User: The target is a bacterial protein from Thermoflexus, annotated as the cytotoxic translational repressor of a toxin-antitoxin stability system, and the chain shown may be one domain of it. The binder is a nanobody. Target sequence: MLTIRFSRKALKDLERLPTKHRQQILEHIALLAEEANPRLTKIRHDRGLLLSHRAGEYRLYVQRGRGLLQILGIRKRNDAYR
Starting nanobody sequence: EVQLVESGGGLVRAGGSLRLSCAASLRTFDLSKQNVGWFRQDPGKEREFVAAILAKYNFTSYPDSVKGRFTISKDNARNAVYLQMNNLKPEDTAVYYCAVMREFSSDPDDVDYWGQGTQVTVSS

Structure prediction before any mutation:
């Protein structure tokens, strides 16, 4: 099981979500940290390599390593180029 | 300046329970809106992550070593954060520190404010 970290940007992204979606995202993150082989997609980003995970209407941008799941950002999926 | 004050430490037998409390010295410093963690330290070692709460949303994270035994929680009415420690083991013996962070993190280097620490001793 991975220990969870939220960056300051990810915390701001959480705050901007509607309450129902925020709760769903938080539950999804907890499940993602417990999965042995979570579904993560490698993506290219302007500032390098990230991993992403589909969470309903949203996409989570994450990094994994050394027992850590780091949440870097949360974007609405209809902004596919972000 | 904000000071964090831990209480509730002491001596307990293996298998026993303790509840630690963390309070802020300034009553205007609202712990229910903070990212609060508990860390522990043996002499000569680095502080080890024990629990964290994203208090605004009641979201918690634990390392495997304490999961299922320890529970972090908040009490908005008392402006306090607690660590309930059940089924204590001798290896849980340490000084326990309350911590406030701007990020939600298990890294002691991300801590903005440390408490004074409270000793927990678990005997065989």
């Amino acid at each position: 099981m991975l220990t969870i970290r939220f960056s300051r940007k990810a915390l701001k992204d959480l705050e901007r979500l509607p309450t129902k979606h925020r709760q769903q995202i938080l539950e999804h993150i907890a499940l993602l940290a417990e999965e042995a082989n979570p579904r993560l997609t490698k993506i290219r980003h302007d500032r390098g390599l990230l991993l992403s995970h589909r969470a309903g209407e949203y996409r989570l941008y994450v990094q994994r390593g050394r027992g850590l799941l780091q949440i870097l950002g949360i974007r609405k999926r209809n902004d596919a180029y972000r | 300046e904000v000071q964090l004050v831990e209480s509730g430490g002491g001596l307990v037998r293996a298998g026993g329970s303790l509840r630690l409390s963390c309070a802020a010295s300034l009553r205007t410093f609202d712990l229910s809106k903070q990212n609060v963690g508990w860390f522990r330290q043996d002499p000569g070692k680095e502080r080890e992550f024990v629990a964290a709460i994203l208090a605004k949303y009641n979201f918690t994270s634990y390392p495997d070593s304490v999961k299922g035994r320890f529970t972090i929680s908040k009490d908005n009415a008392r402006n306090a954060v607690y660590l309930q420690m059940n089924n204590l083991k001798p290896e849980d013996t340490a000084v326990y520190y309350c911590a406030v962070m701007r990020e939600f993190s298990s890294d002691p280097d991300d801590v903005d404010y440390w408490g004074q620490g409270t000793q927990v001793t678990v005997s065989s």
Where does the nanobody sit, and what holds it there?

Expert: It covers the target's first strand, Thr3 to Phe6, and nearby helices that carry Arg8, Leu11, Glu15, Arg22, Leu26 and Glu34. The site mixes greasy patches with several arginines. From CDR2, Leu54 rests against the target's Leu11, Lys56 forms a salt bridge with Glu15, Tyr57 covers Arg22 and Leu26, Phe59 fills in against Ile4, Phe6 and Leu26, and Ser61 hydrogen-bonds to the backbone of Ile4. From CDR3, Glu103 and Asp110 both pair with Arg5, while Phe104 lies on Phe6 and its backbone hydrogen-bonds to that residue. In the framework, Phe49 touches Thr3 and Lys67 pairs with Glu34. All of this, like every outcome we discuss, is computed from predicted structures and their interfaces, not measured.

User: For the first step, how would p.Ser61Val in CDR2, with p.Phe104Trp and p.Ser106His in CDR3, change the interaction with the target?

Expert: It would weaken it severely, by prediction, so the starting design remains the incumbent. Ser61 gives up its hydrogen bond to the target's Ile4 backbone, since valine has no polar side chain to replace it; that probably contributes. Phe104 had been lying on Phe6, and Ser106 only grazed Thr3 and Leu68. The model can't place the new complex reliably, so the three substitutions can't be told apart.

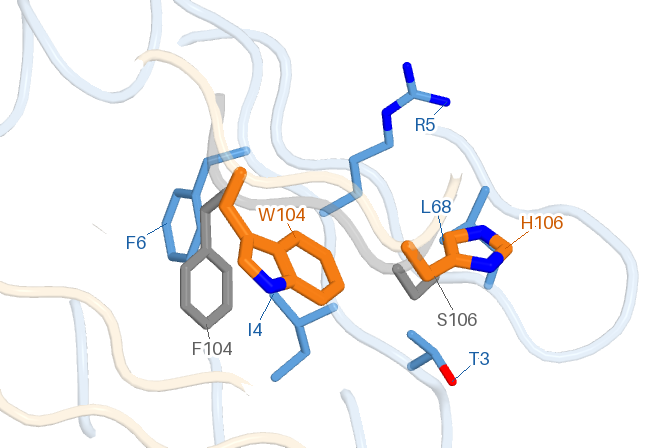
Close-up of p.Phe104Trp and p.Ser106His, with the old side chains in gray, the new ones in orange and target residues including Arg5, Phe6 and Leu68 in blue. Only one of the repeated predictions is pictured each time, with dashes for its possible hydrogen bonds; a bond that most other predictions lack is treated as absent in the text.

User: Characterise the effect on binding of three CDR3 substitutions made together: p.Phe104Met, p.Ser105Glu and p.Ser106Asp.

Expert: Unfavourable: predicted binding suffers heavily, and the incumbent stays. Methionine is greasy but not aromatic, so it may be a poorer partner for the target's Phe6 than Phe104 was. Ser105 had been resting against Arg5, where a glutamate's charge might look welcome, yet the trio together leaves no dependable predicted complex. Which substitution does the harm is unclear.

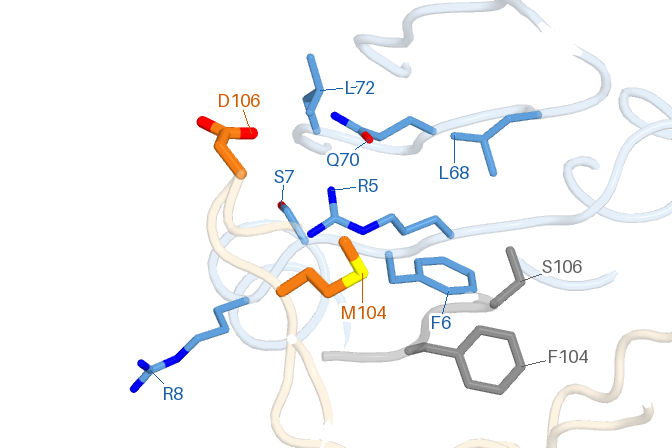
Close-up of p.Phe104Met and p.Ser106Asp laid onto the earlier design's pose, near target residues Phe6, Arg8 and Leu68.

User: Does the incumbent bind better or worse than a version with p.Ser61Glu in CDR2 and p.Phe104Met and p.Asp110Glu in CDR3?

Expert: The new version is worse, by a wide predicted margin, and is not carried forward. p.Asp110Glu keeps the negative charge that pairs with the target's Arg5, so charge alone doesn't rescue the design. Ser61's hydrogen bond to Ile4 and Phe104's place on Phe6 are both put at risk at once. With the predicted placement unreliable, blame can't be divided.

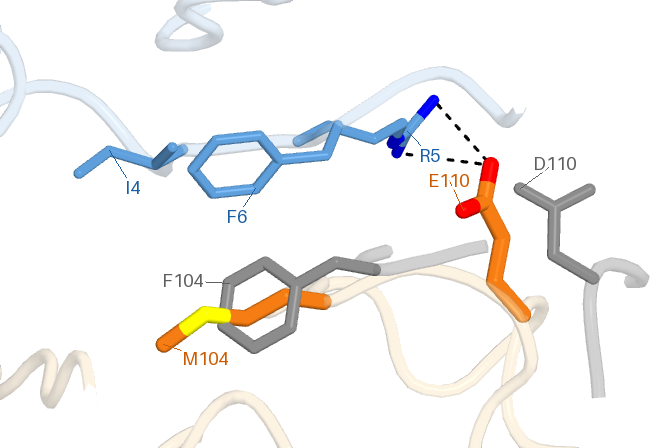
Close-up of p.Phe104Met and p.Asp110Glu, with target residues Ile4, Arg5 and Phe6.

User: Is the combination of p.Leu54Met in CDR2 with p.Arg102Gly and p.Phe104Thr in CDR3 favourable or unfavourable for binding?

Expert: Unfavourable, and strongly so in the predictions; the incumbent is unchanged. Phe104 is the aromatic residue on the target's Phe6, and threonine is much smaller and more polar, which likely costs greasy contact. Arg102 sits against the target's Arg8 despite their matching charges, so removing it might have seemed harmless. The modelled complex is too uncertain to show whether it is, or what methionine does in place of Leu54 near Leu11.

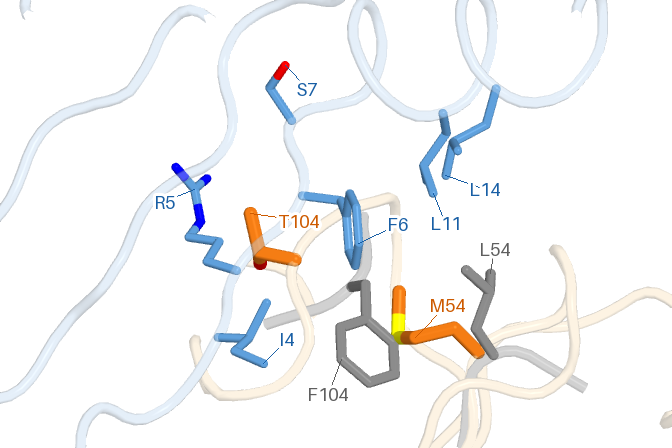
Close-up of p.Leu54Met and p.Phe104Thr laid onto the earlier design's pose, with target residues Phe6, Leu11 and Leu14.

User: Do p.Tyr57Gly in CDR2 and p.Glu103Ala and p.Ser105Lys in CDR3 disrupt the binder's association with the target?

Expert: Yes, the predicted association is badly disrupted, and the incumbent holds. Two of these changes work against the target's Arg5: alanine drops the negative charge that Glu103 paired with it, and lysine brings a positive charge to a position beside it. Glycine also removes the whole side chain that covered Arg22 and Leu26. Any of these could plausibly hurt, but no trustworthy pose emerges to separate them.

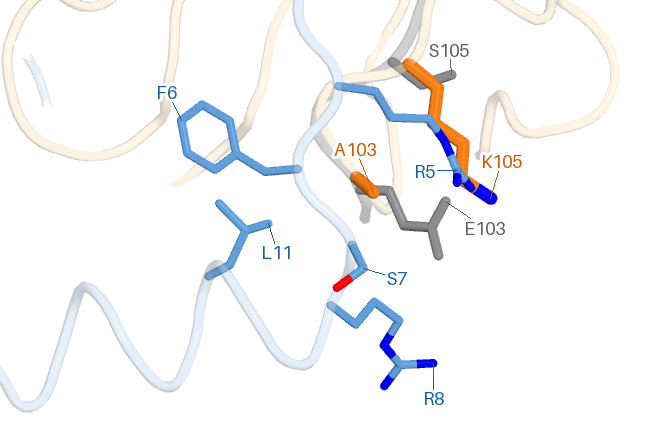
Close-up of p.Glu103Ala and p.Ser105Lys laid onto the earlier design's pose, with target residues Arg5, Ser7 and Arg8.

User: Up, down or flat: how do p.Leu54Pro and p.Tyr57Lys in CDR2, with p.Ser105Leu in CDR3, affect binding?

Expert: Down, and far down, in the predictions; the incumbent remains. Tyr57 covers the target's Arg22 and Leu26, and a lysine there would bring positive charge towards an arginine, a likely clash of charges. Leu54, which touches Leu11, and Ser105, which touches Arg5, change too. The complex isn't predicted firmly enough to rank the three.

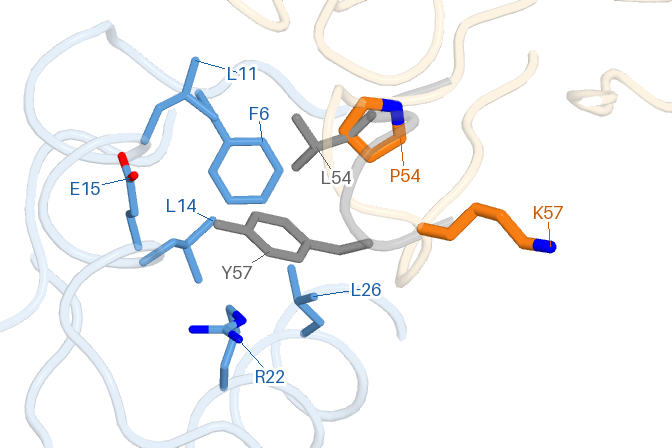
Close-up of p.Leu54Pro and p.Tyr57Lys laid onto the earlier design's pose, with target residues Leu11, Arg22 and Leu26.

User: How would three CDR2 substitutions, p.Leu54Arg, p.Tyr57Phe and p.Ser61Ala, change the interaction?

Expert: They would weaken it greatly, according to the predictions, so nothing is carried forward. p.Leu54Arg replaces a greasy side chain beside the target's Leu11 with a charged one, a probable mismatch. p.Ser61Ala removes the group that hydrogen-bonds to the Ile4 backbone. p.Tyr57Phe is the mildest change, losing only a hydroxyl, but its own effect can't be read from a complex the model fails to settle.

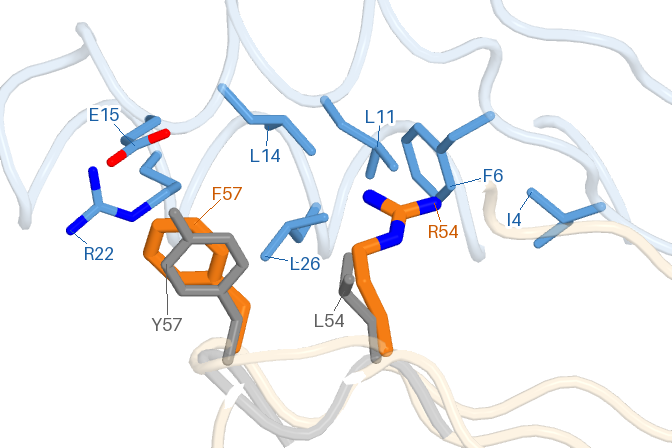
Close-up of p.Leu54Arg and p.Tyr57Phe laid onto the earlier design's pose, with target residues Leu11, Arg22 and Leu26.

User: Characterise the effect of p.Glu103Ile, p.Phe104Tyr and p.Asp109Ala, all in CDR3.

Expert: Favourable: predicted binding improves, and this becomes the new incumbent. Ile103 gives up the salt bridge that Glu103 made with the target's Arg5 but still rests on Arg8. Tyr104 keeps both the contact with Phe6 and the backbone hydrogen bond to it. Position 109 has no steady target contact before or after. The listed contacts don't explain the gain, though they suggest that Glu103's salt bridge is dispensable, perhaps because Asp110 also pairs with Arg5.

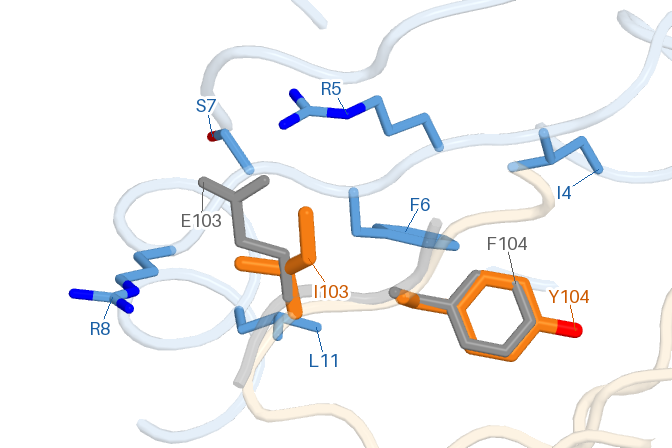
Close-up of p.Glu103Ile and p.Phe104Tyr, with target residues Arg5, Phe6 and Arg8.

User: Take that new incumbent and add p.Arg102Asp, p.Ile103Glu and p.Tyr104Phe in CDR3. Does it bind the target better or worse?

Expert: Worse, plainly though not drastically, in the predictions; the incumbent with Ile103 and Tyr104 stays. On paper the contacts look good. Asp102 forms a salt bridge with the target's Arg8, Phe104 touches Ile4 as well as Phe6, and Ser61 hydrogen-bonds to Ile4's backbone. But Glu103 reaches only Arg8, without regaining its salt bridge to Arg5, and Ser106 loses its contact with Thr3. Those losses may matter, but the contacts don't settle why the balance tips this way.

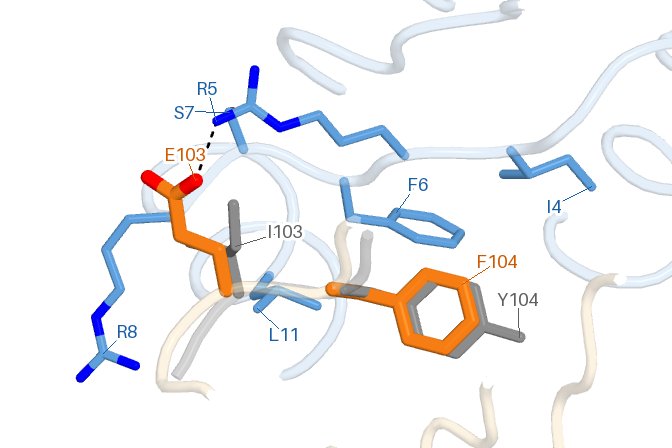
Close-up of p.Ile103Glu and p.Tyr104Phe, with target residues Arg5, Phe6 and Arg8.

User: Is it favourable or unfavourable for binding to combine p.Asp30Lys and p.Ser32Gly in CDR1 with p.Ser61Gln in CDR2?

Expert: Favourable: binding is predicted to improve, and the incumbent now carries all three. In the previous incumbent Ser61 only brushed Ile4. Gln61 lies against the target's Thr3 and Ile4 and hydrogen-bonds to Ile4's backbone, probably because its side chain is longer yet still polar. Ile103 also gains contact with Arg5, and Ser106 a hydrogen bond to Thr3. Positions 30 and 32 have no steady target contact, so their share is unknown.

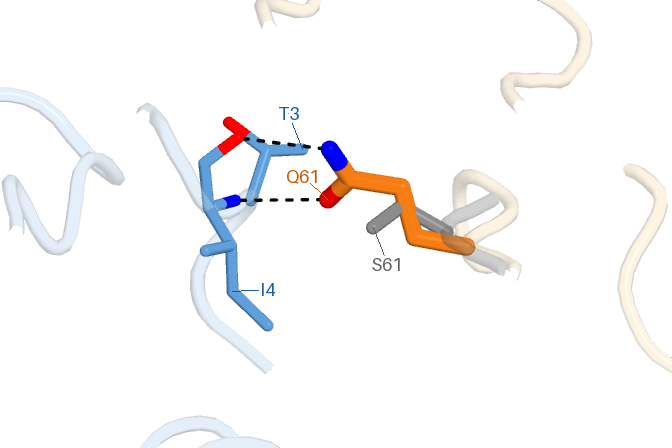
Close-up of p.Ser61Gln, with target residues Thr3 and Ile4.

User: Do p.Gln61Ser in CDR2 and p.Tyr104Pro and p.Ser105Leu in CDR3 disrupt the association?

Expert: Yes, profoundly, as modelled, and the incumbent keeps its place. Proline replaces the aromatic side chain on the target's Phe6 and also lacks the backbone N-H of other residues, so it may upset both of Tyr104's interactions there. p.Gln61Ser shortens the side chain that reaches Thr3 and Ile4. Ser105 has only slight contact with Ile4 and Arg5. Without a firm predicted pose, the damage can't be assigned.

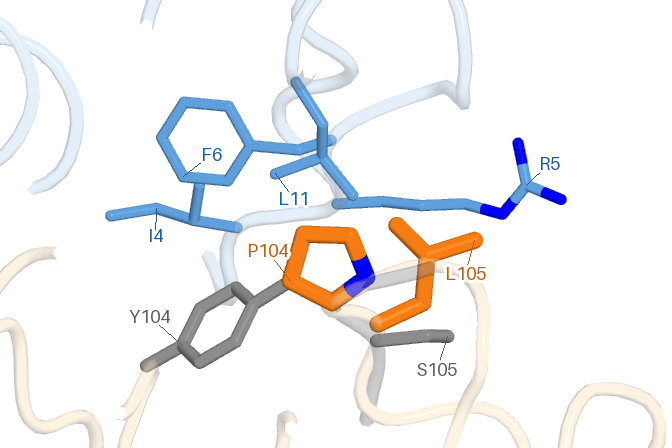
Close-up of p.Tyr104Pro and p.Ser105Leu laid onto the earlier design's pose, with target residues Ile4, Arg5 and Phe6.

User: Up, down or flat for p.Tyr57Glu and p.Gln61Met in CDR2 with p.Asp110Gln in CDR3?

Expert: Down, by a large predicted amount; the incumbent is retained. Glutamine is neutral, so p.Asp110Gln forfeits the salt bridge with the target's Arg5, a likely cost now that position 103 no longer supplies a negative charge. Glu57 could in principle attract Arg22, but it gives up the aromatic surface that also covers Leu26. Met61 can't replace Gln61's hydrogen bond to Ile4. The prediction doesn't resolve their separate effects.

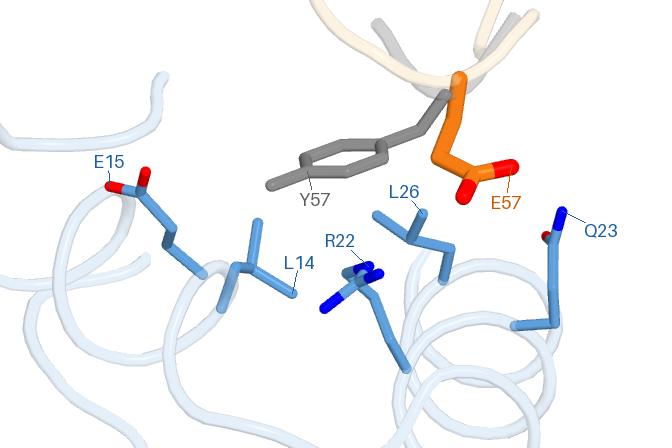
Close-up of p.Tyr57Glu laid onto the earlier design's pose, with target residues Glu15, Arg22 and Leu26.

User: How would p.Lys56Gly and p.Tyr57Leu in CDR2, together with p.Ser105Pro in CDR3, change the interaction?

Expert: They would weaken it sharply, the predictions say, and the incumbent stands. Lys56 pairs with the target's Glu15, and glycine has no side chain to do so; losing that charge pair is a reasonable suspect. Leu57 stays greasy but isn't aromatic, and Ser105 makes only light contact. The new interface is not predicted with confidence, so this remains a joint result.

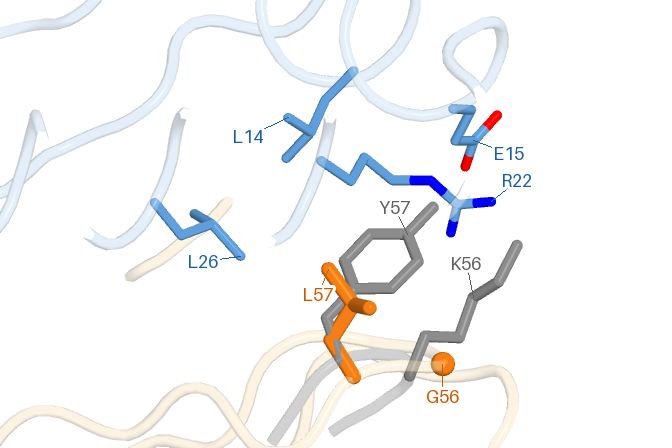
Close-up of p.Lys56Gly and p.Tyr57Leu, with target residues Glu15, Arg22 and Leu26.

User: Characterise the effect of p.Leu54Asn and p.Gln61Phe in CDR2 with p.Arg102Trp in CDR3.

Expert: Unfavourable: predicted binding drops steeply, leaving the incumbent as it was. Asparagine puts a polar group where Leu54 meets the target's Leu11, and phenylalanine is large and greasy where Gln61 hydrogen-bonds to Ile4's backbone. Both look like polarity mismatches. p.Arg102Trp removes a positive charge near Arg8, yet any relief from that doesn't save the combination, whose pose stays unresolved.

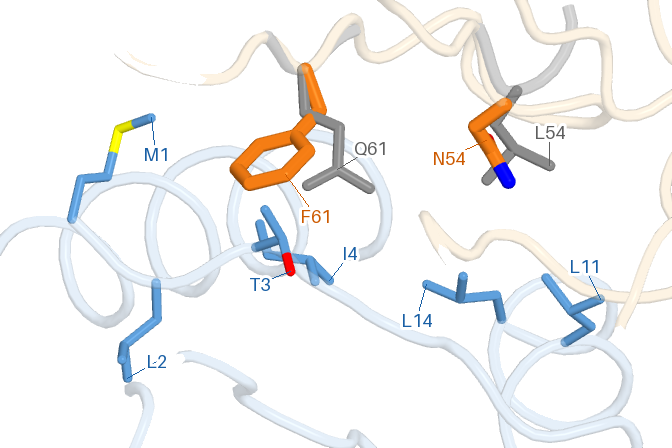
Close-up of p.Leu54Asn and p.Gln61Phe laid onto the earlier design's pose, with target residues Thr3, Ile4 and Leu11.

User: Do p.Tyr57His and p.Gln61Arg in CDR2, with p.Ile103Glu in CDR3, leave the binder better or worse than the incumbent?

Expert: Worse, and by a lot, in the predictions, so the incumbent is kept. Arg61 is polar and long, but it adds a positive charge where neutral Gln61 meets Thr3 and Ile4, which may not suit the spot. His57 offers a smaller ring over the target's Arg22 and Leu26. Glu103 replaces an isoleucine that touches Arg5 and Arg8. The model gives no clear complex from which to apportion the loss.

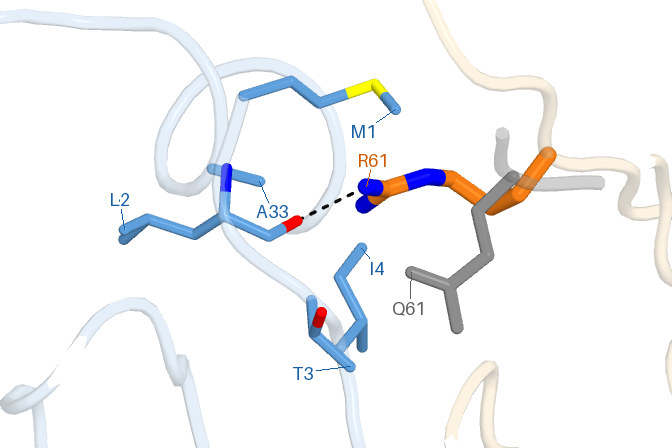
Close-up of p.Gln61Arg, with target residues Met1, Thr3 and Ile4.

User: Are p.Tyr57Phe and p.Phe59Trp in CDR2, with p.Tyr104Ile in CDR3, favourable or unfavourable?

Expert: Unfavourable, with a large predicted loss; the incumbent carries on. Phe59 nestles among the target's Ile4, Phe6, Leu26 and Ala30, and tryptophan may be too bulky there. Ile104 is greasy but lacks the aromatic ring that Tyr104 lays on Phe6. p.Tyr57Phe is again the gentlest of the set, and again its effect is hidden by its companions and an uncertain pose.

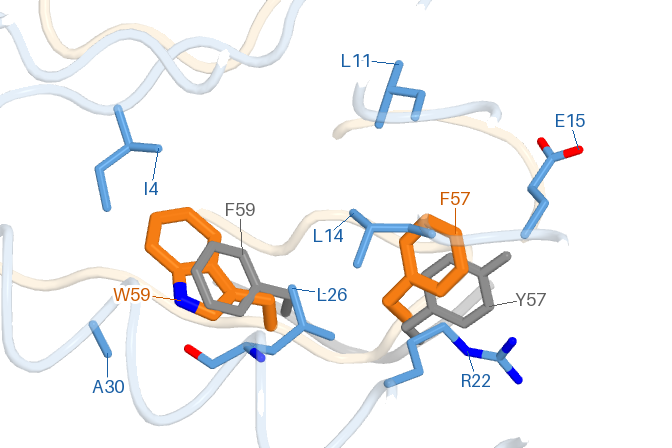
Close-up of p.Tyr57Phe and p.Phe59Trp, with target residues Ile4, Leu26 and Ala30.

User: Do p.Lys33Asp in CDR1, p.Leu54Ile in CDR2 and p.Ile103Val in CDR3 disrupt the association?

Expert: No, association is predicted to be promoted, and this version becomes the incumbent. Ile54 shifts its contact from the target's Leu11 to Phe6, staying greasy. Val103 is smaller than isoleucine and touches its surroundings, from Arg5 to Leu11, only lightly, while Ser105 now rests against Arg5. Position 33 has no steady target contact. Small aliphatic side chains evidently remain acceptable at 54 and 103, but the contacts don't show which substitution brings the gain.

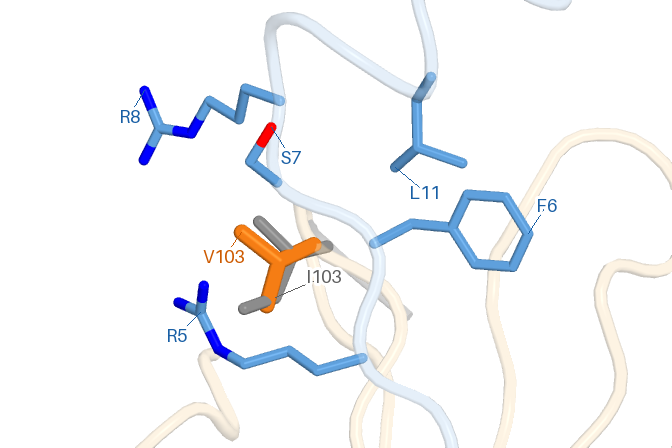
Close-up of p.Ile103Val, with target residues Arg5, Arg8 and Leu11.

User: Up, down or flat for p.Gln61Ser in CDR2 with p.Val103Glu and p.Tyr104Leu in CDR3?

Expert: Down, again by a wide predicted margin, and the incumbent is not replaced. Here many contacts survive: Ser61 still hydrogen-bonds to Ile4's backbone, Glu103 lies on the target's Arg8, and Leu104 keeps its contact and backbone hydrogen bond with Phe6. Ser105 even gains a hydrogen bond to Arg5. Ser106, however, loses both its hydrogen bond and its packing against Thr3. That, and the missing aromatic ring at 104, may contribute, but the contacts don't fully explain so large a fall.

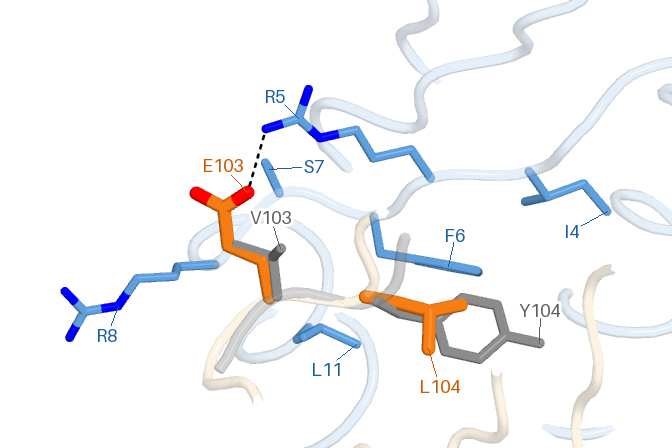
Close-up of p.Val103Glu and p.Tyr104Leu, with target residues Arg5, Phe6 and Arg8.

User: Which design is best overall, then?

Expert: The one with Asp33, Ile54 and Val103, which also keeps Lys30, Gly32, Gln61, Tyr104 and Ala109 from earlier steps. It is predicted to bind far better than the start, with a confidently modelled interface, though whether it truly binds is unknown.
Final nanobody sequence: EVQLVESGGGLVRAGGSLRLSCAASLRTFKLGDQNVGWFRQDPGKEREFVAAIIAKYNFTQYPDSVKGRFTISKDNARNAVYLQMNNLKPEDTAVYYCAVMRVYSSDPADVDYWGQGTQVTVSS

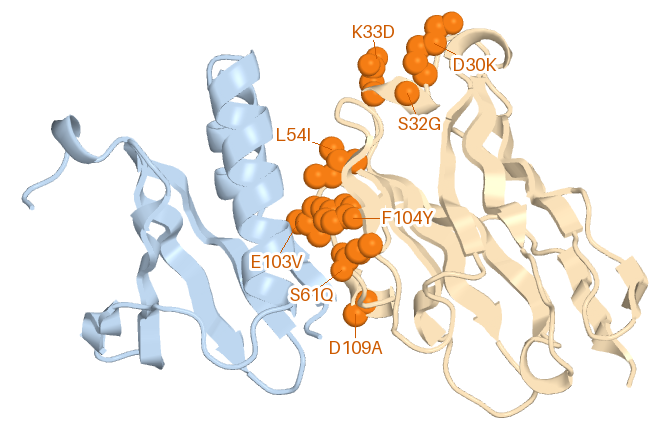
The whole final complex, with the target in pale blue, the binder in pale orange and the side chains that differ from the start as orange spheres.

User: What does this target want from a binder?

Expert: The predictions favor a greasy, partly aromatic core framed by well-placed charges. Position 104 faces the target's Phe6 and does best as tyrosine; phenylalanine serves in the starting design, while tryptophan and every non-aromatic replacement tried come with large losses. Position 57 favors tyrosine over Arg22 and Leu26, and Phe59 suits its greasy pocket. Position 54 wants leucine or isoleucine, not a polar or charged residue.

Position 61 favors a neutral, polar side chain that can reach Ile4's backbone, with glutamine in the best design. Keep Lys56 opposite Glu15 and Asp110 opposite Arg5. At 103, isoleucine and valine appear in the improved designs, and each return to glutamate accompanies a loss, even though arginines lie nearby. Serine is the safest choice at 105 and 106, since every replacement tried there sits in a failing set.

Avoid adding positive charge near Arg5 or Arg22, and don't trust a new salt bridge by itself: Asp102 gains one with Arg8 in a design that still ranks lower. Phe49 and Lys67 also touch the target but are never varied. Every step changes three positions at once, so these are preferences drawn from combinations, not proven effects of single residues.